Designing a minibinder for a Fic family protein

The target is a Fic family protein from Lactiplantibacillus pentosus.

Target sequence: MEHDGPYQLQTSLAINGIVAQDEALDWGTLRTGQIQIGGVDFVPPIPVQATVEAQITRILASHTSLTYRALLLMFNIMRAQLFWDGNKRTAFLTANYLMSHAGVGLVYVTENQLTTFHQLLSAYYEAGAGSALTKLIQWTAENCIHGPSTLKS

Starting binder sequence: MSDDDDEFDAMFIGMEEFARKVLKKAKKKLEKSDDEEEKKVIEILIQILEELLVKIERIKKRAQ

This is the structural model for those sequences.
């Protein structure tokens, strides 16, 4: 059920390399130039590998559930905009990498949930932390987690 | 640089098409990869995407 490969930043780089291949300035690497998130004032700084790795370490070392850590990582990747393209797709697949291998289910947002998800995400993008992040994670954990699959791959 | 929000929404509305597209890319990358750590990640990604397709099929059957 579980896989035994630990998550590292390189894991998300490999996922992005597949997701964004031929669709961006570059893929499978941290972006090296400025980007903006539409509709919000926050401008994500250009990622620095050591800073990103330190944040990942803090998230994964926290004394919370695996599900909570996976969602926290997911939303940190989204707001940081680590890549030229495919940031949300990569973030969701990264969370699912952690969750599915641990046997705790999958995370995905259905069409009926998109409006609420975007409202909460925008508030988090503006605030960066605090109650906006807590509300986003809690809502996602309560509404968007789906039980383990019964199908063998 | 890119409008990741539009691609994200397309992913969840067209979840089957997304999963099949990325699965195809993942299988091609697995065949070409010489990196053992990368291959491990790709194999797990393939497993995740196949699980998503199973969930999509169950949703479609419940709607019938």
């Amino acid at each position: 059920m579980e896989h035994d490969g630990p998550y590292q930043l390189q894991t998300s780089l490999a996922i992005n390399g597949i997701v964004a291949q031929d669709e961006a300035l570059d893929w499978g690497t941290l972006r090296t130039g400025q980007i903006q998130i539409g509709g919000v004032d926050f401008v994500p700084p250009i990622p620095v590998q050591a800073t990103v790795e330190a944040q990942i370490t803090r998230i994964l070392a926290s004394h919370t559930s695996l599900t909570y850590r996976a969602l926290l990582l997911m939303f940190n990747i989204m707001r940081a905009q680590l890549f030229w393209d495919g940031n949300k797709r990569t973030a969701f697949l990264t969370a699912n990498y952690l969750m599915s291998h641990a046997g705790v289910g999958l995370v995905y947002v259905t069409e009926n949930q998109l409006t609420t998800f975007h409202q909460l995400l925008s508030a988090y993008y503006e605030a960066g932390a605090g109650s906006a992040l807590t509300k986003l994670i809690q809502w996602t954990a309560e509404n968007c987690i789906h039980g383990p699959s019964t199908l063998k791959s | 640089m890119s409008d990741d929000d539009d691609e994200f929404d397309a992913m969840f509305i067209g979840m089957e098409e997304f999963a099949r597209k990325v699965l195809k890319k993942a299988k091609k990358k697995l065949e070409k990869s010489d990196d053992e750590e990368e291959k491990k990640v790709i194999e797990i990604l393939i497993q995740i995407l196949e699980e998503l397709l199973v969930k999509i099929e169950r949703i479609k059957k419940r709607a019938q």

Every structure and binding effect here is computed rather than measured.

1. In the binder's first helix, I13 rests against target E111 and A26 against target I18. Is I13V+A26Q worth making? Result: Probably not; binding is predicted to fall sharply. The variant has no reliable bound arrangement, so there are no contacts to explain the loss, and neither mutation can be blamed alone.

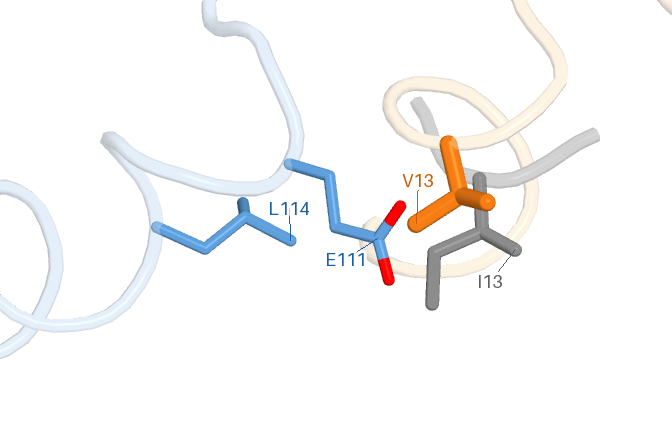
Binder I13V, with the old side chain in gray, the new one in orange, and target E111 and L114 in blue. Dashes in these pictures mark polar contacts in a single prediction; the text follows the consensus of the predictions, so the two can differ.

2. Binder L49, in the second helix, only grazes target L93. Suppose someone claims that L49F binds better than the starting design. Agree or disagree? Result: Disagree; it is predicted to bind worse. The ring does settle against L93, but binder K55 loses target Y108. The extra bulk may disturb packing farther along the helix.

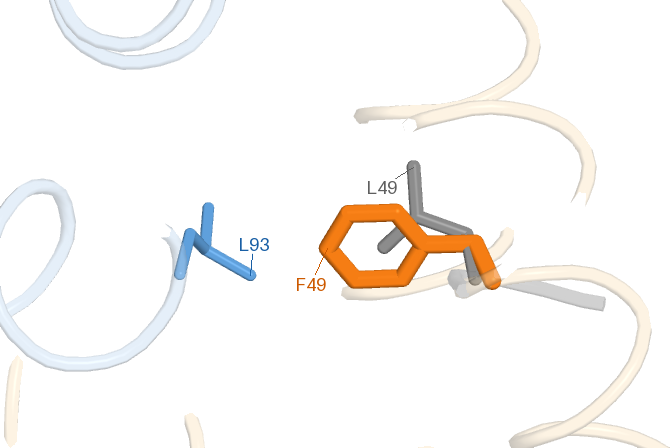
Binder L49F beside target L93.

3. Binder V22, in the first helix, makes faint contact with target I18. How does V22I compare with the current lead, still the starting design? Result: It is expected to match it, and V22 stays. Isoleucine merely brushes target I18 and V19, so the added carbon probably buries little surface.

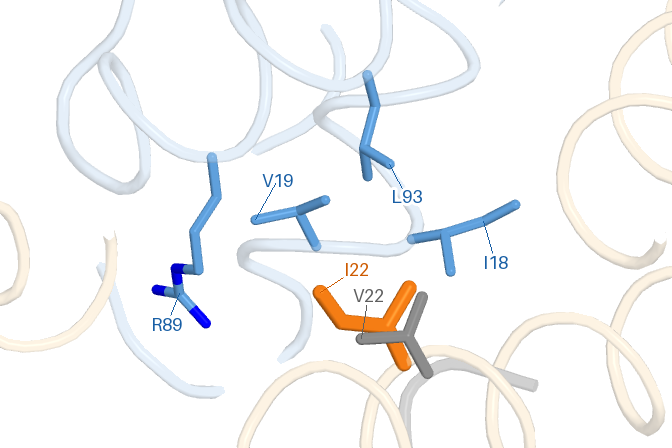
Binder V22I with target I18, V19, R89 and L93.

4. One turn along, binder K25 lies against target I18 and forms a salt bridge with target E23. Is K25R likely to gain or lose affinity? Result: A gain is predicted, and this becomes the current lead. Arginine keeps both interactions, reaches target Q21 and hydrogen bonds to the backbone of target I18 and V19. Its guanidinium group can serve several acceptors at once, which probably outweighs the lost contact between binder F12 and target Y108.

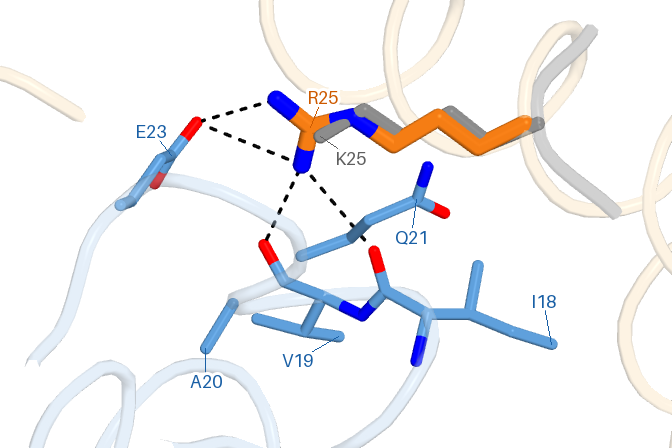
Binder K25R with target I18, V19, A20, Q21 and E23.

5. In the current lead, loop residue E7 has no stable partner, while L45 in the second helix sits against target I18 and L93. Does E7M+L45F improve binding, or is it a liability? Result: It is predicted to be a serious liability. M7 skims target E23 and R89, F45 contacts target I15 and I18, and the binder shifts, its V41 and I42 losing target Y97 and I18 respectively. The ring may be too bulky here, though the two mutations cannot be separated.

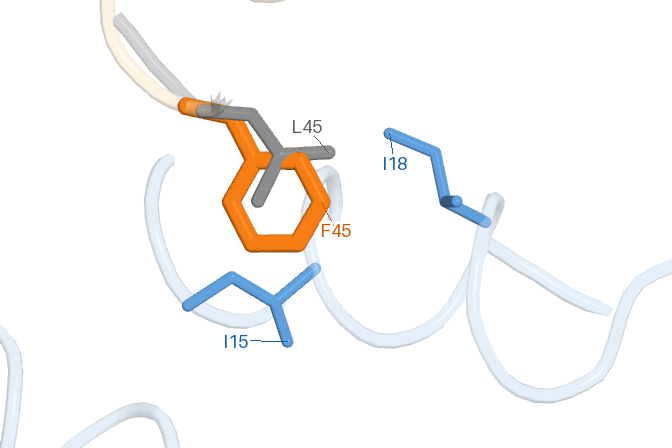
Binder L45F with target I15 and I18, the old binder overlaid on the new pose.

6. Binder R58, late in the second helix, lightly touches target T150. Good or bad for binding: R58K? Result: Neither, by prediction, so the current lead stands. Lysine lies against target L151 instead. The swap preserves a long, positive side chain and seems to trade one modest contact for another.

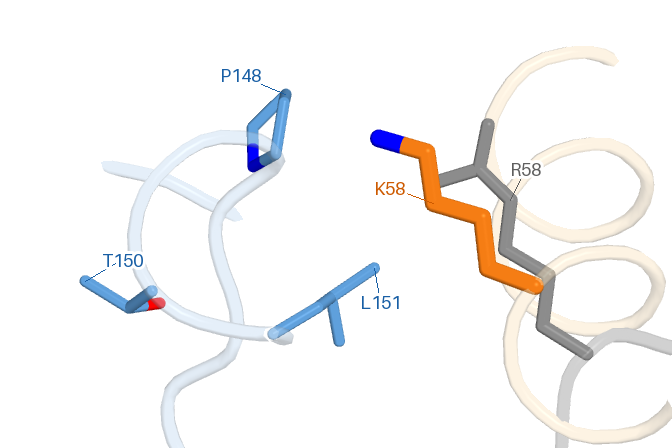
Binder R58K with target P148, T150 and L151.

7. Return to binder L49 and its glancing contact with target L93. Is L49Y worth a try? Result: Probably not; a large drop in binding is predicted. No dependable complex emerges, so the reason is uncertain. Since phenylalanine also lost ground, this position may lack room for a ring, and burying a hydroxyl could add to the cost.

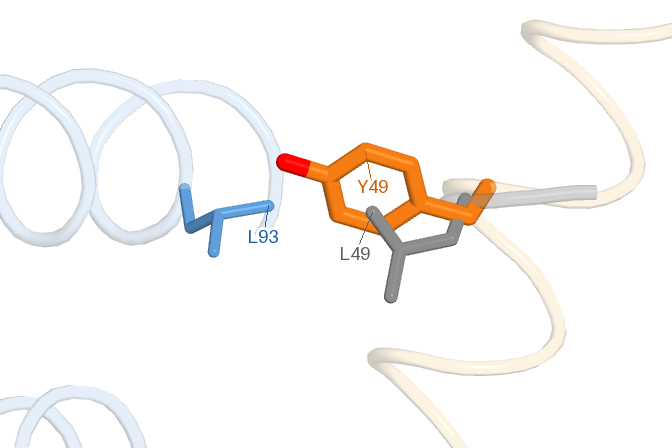
Binder L49Y beside target L93.

8. Binder E7 still lacks a steady partner, and L45 still meets target I18 and L93. The claim is that E7K+L45M beats the current lead. Do you agree? Result: Disagree; predicted binding is far worse. K7 finds no lasting contact, M45 exchanges target L93 for I15, and binder D9 loses its hydrogen bond to target H118. Both replacements for L45 give up L93, suggesting that leucine's shape matters, but both come with a mutation at position 7.

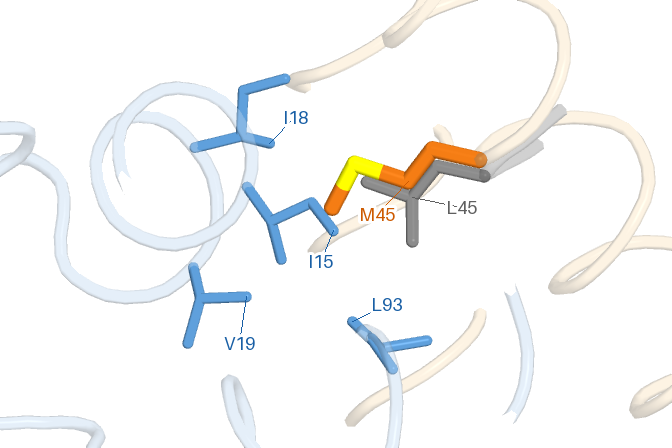
Binder L45M with target I15, I18, V19 and L93.

9. Binder F8, at the start of the first helix, nestles among target K88, F92, L114, F117 and H118. Binder I48, in the second, meets target N96, Y97 and S100. How does F8P+I48T measure up to the current lead? Result: It is predicted to outperform it, and both mutations are kept. P8 retains only H118, while T48 keeps all its neighbors. The binder shifts: its F18 gains target V19 and L93, and its L45 gains target I15, while several contacts with target I18 lapse. Proline often suits a helix's first turn, and threonine may suit its fairly polar surroundings, but neither earns the credit alone.

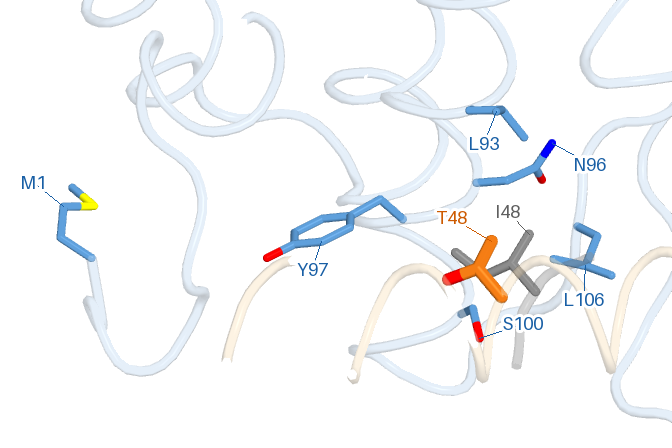
Binder I48T with target L93, N96, Y97, S100 and L106.

10. Binder D9 grazes target L114 and H118. In the binder's second helix, E37 and R58 have no steady partners, while K55 touches target L106 and H146 and hydrogen bonds to the backbone of target G147. Should D9E+E37K+K55L+R58K gain or lose affinity? Result: It is expected to gain, and all four mutations carry forward. E9 rests on L114, and K37 brushes target Q8. L55 fits among target L106, Y108, H146 and L151, and K58 hydrogen bonds to the backbone of target T150 and K152. Binder E51 and V54 also reach L151. Leucine in a largely hydrophobic patch is a plausible reason, but is not tested alone, and R58K by itself was neutral in an earlier lead.

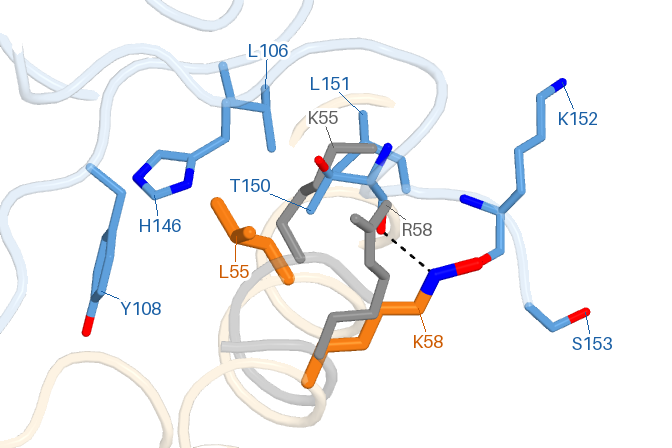
Binder K55L+R58K with target L106, Y108, H146, T150, L151, K152 and S153.

11. Binder loop residue D5 sits near the like charge of target D85 and makes a backbone hydrogen bond to target K88. In the second helix, L45 contacts target I15 and L93, Q47 skims target S100, and I59 meets target Y108 and T110. Is D5S+L45G+Q47M+I59M an improvement or a liability? Result: A major liability, as modelled. S5 and M47 hold no stable contacts, and G45 hardly reaches target A14 and I18. The binder moves, placing M59 against target S100, G103, G105, L106 and P148, and parting binder F12 from Y108. Glycine removes a hydrophobic side chain and tends to weaken helices, making L45G a reasonable but unproven suspect.

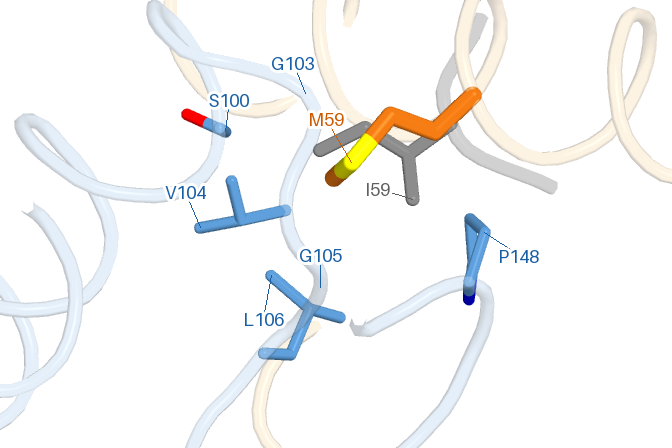
Binder I59M with target S100, G103, G105, L106 and P148, the old binder overlaid on the new pose.

12. Binder E51, in the second helix, hydrogen bonds to target S100 and leans on target L151. Is E51L good or bad for binding? Result: Neither is predicted, and E51 stays. Leucine keeps L151 but cannot make the hydrogen bond. Binder T48 now bonds to S100, which may compensate.

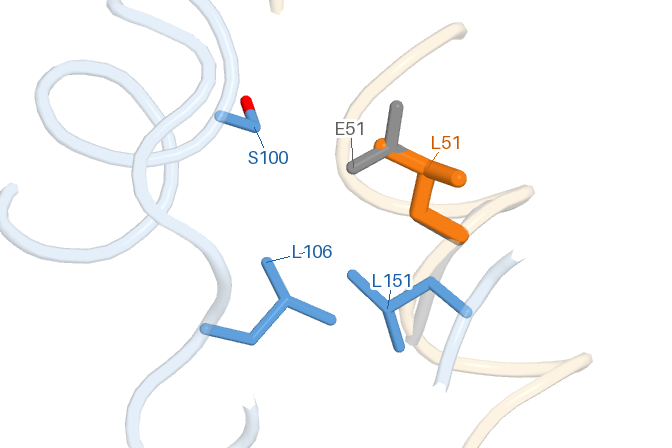
Binder E51L with target S100, L106 and L151.

13. In the current lead, I13 in the first helix no longer has a consistent target contact. Is I13R worth making? Result: Probably, yes. A gain in binding is predicted, and the mutation is kept. Arginine forms a salt bridge with target E111, while binder E7 gains contact with target H118 and binder E9 hydrogen bonds to it. An idle hydrophobic side chain becomes a complementary charge, which likely steadies this end of the helix.

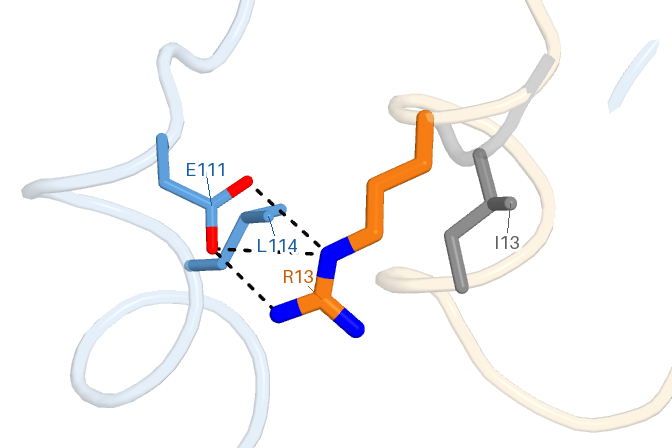
Binder I13R with target E111 and L114.

14. Nearby, binder M15 lies against target F92 and Y108. Someone claims that M15F binds better than the current lead. Agree or disagree? Result: Disagree; weaker binding is predicted. Phenylalanine keeps both aromatic partners, but binder E7 loses target H118, E9 loses its hydrogen bond there, and P8 loses target F117. A rigid ring may fit less easily than flexible methionine, unsettling the start of the helix.

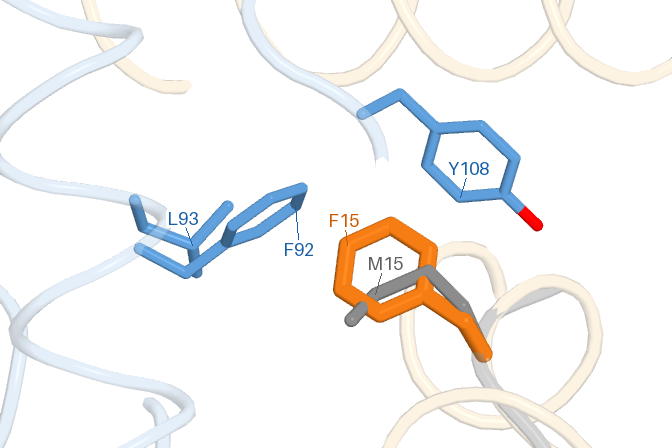
Binder M15F with target F92, L93 and Y108.

15. Binder A26 sets its methyl group against target I18. How would you rate A26L against the current lead? Result: It is expected to underperform. Leucine touches the same I18 and finds no new partner, while the distant contacts with target F117 and H118 suffer as they did with M15F. A small residue may let the helix seat better, which would also fit the earlier variant containing A26Q.

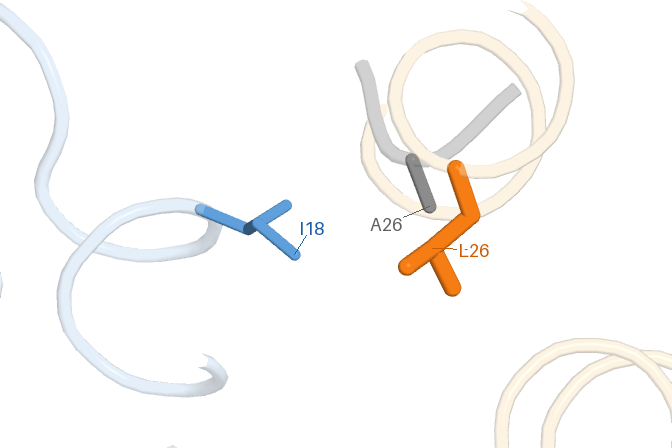
Binder A26L beside target I18.

16. Binder L55 is surrounded by target L106, Y108, H146 and L151. Is L55P likely to gain or lose affinity? Result: A large loss is predicted, and L55 stays. Proline retains only Y108, and binder E7 and E9 lose target H118, although binder D4 picks up target G86 and N87. Proline within a helix removes a backbone hydrogen bond, so it probably distorts the helix as well as vacating the patch.

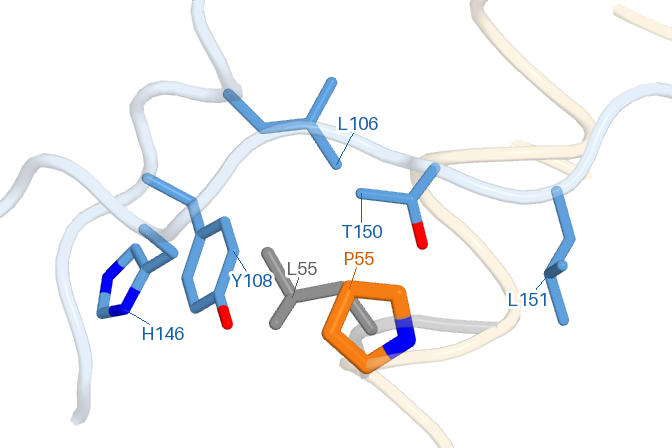
Binder L55P with target L106, Y108, H146, T150 and L151.

The best design overall is variant 13, carrying F8P+D9E+I13R+K25R+E37K+I48T+K55L+R58K. It is predicted to bind far better than the starting design, and its interface is modelled with confidence.

Final binder sequence: MSDDDDEPEAMFRGMEEFARKVLKRAKKKLEKSDDEKEKKVIEILIQTLEELLVLIEKIKKRAQ

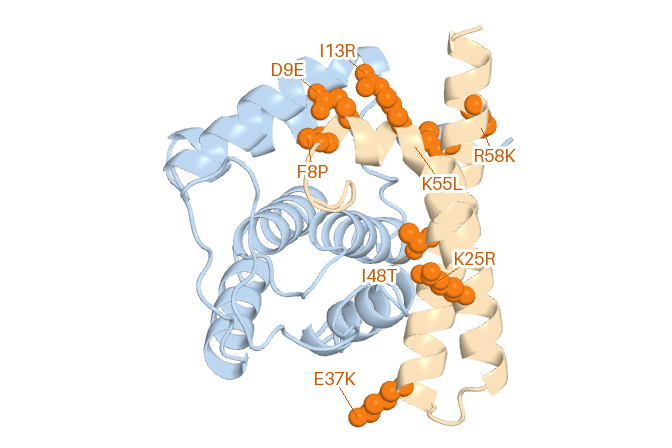
The final complex, with the target in pale blue, the binder in pale orange, and side chains that differ from the start as orange spheres.

So what does this target want from a binder? The predictions favor a hydrophobic face spread over two helices. Binder F12, M15 and L52 cover target F92 and Y108, binder F18, L45 and L49 gather around target L93, and binder L55 fills the patch formed by target L106, Y108, H146 and L151.

Around that face, they favor polar side chains with specific partners. The clearest cases, each tested alone, are binder R13 pairing with target E111 and binder R25 engaging target E23 and the nearby backbone. Binder P8 and E9 near target H118, T48 near target S100, and K58 near the target's C-terminus also belong to the best design, but their gains come only in combinations.

The predictions argue against aromatic rings at binder positions 15 and 49, a larger residue at 26, and proline at 55. They also suggest keeping leucine at 45, although every replacement there comes with other mutations.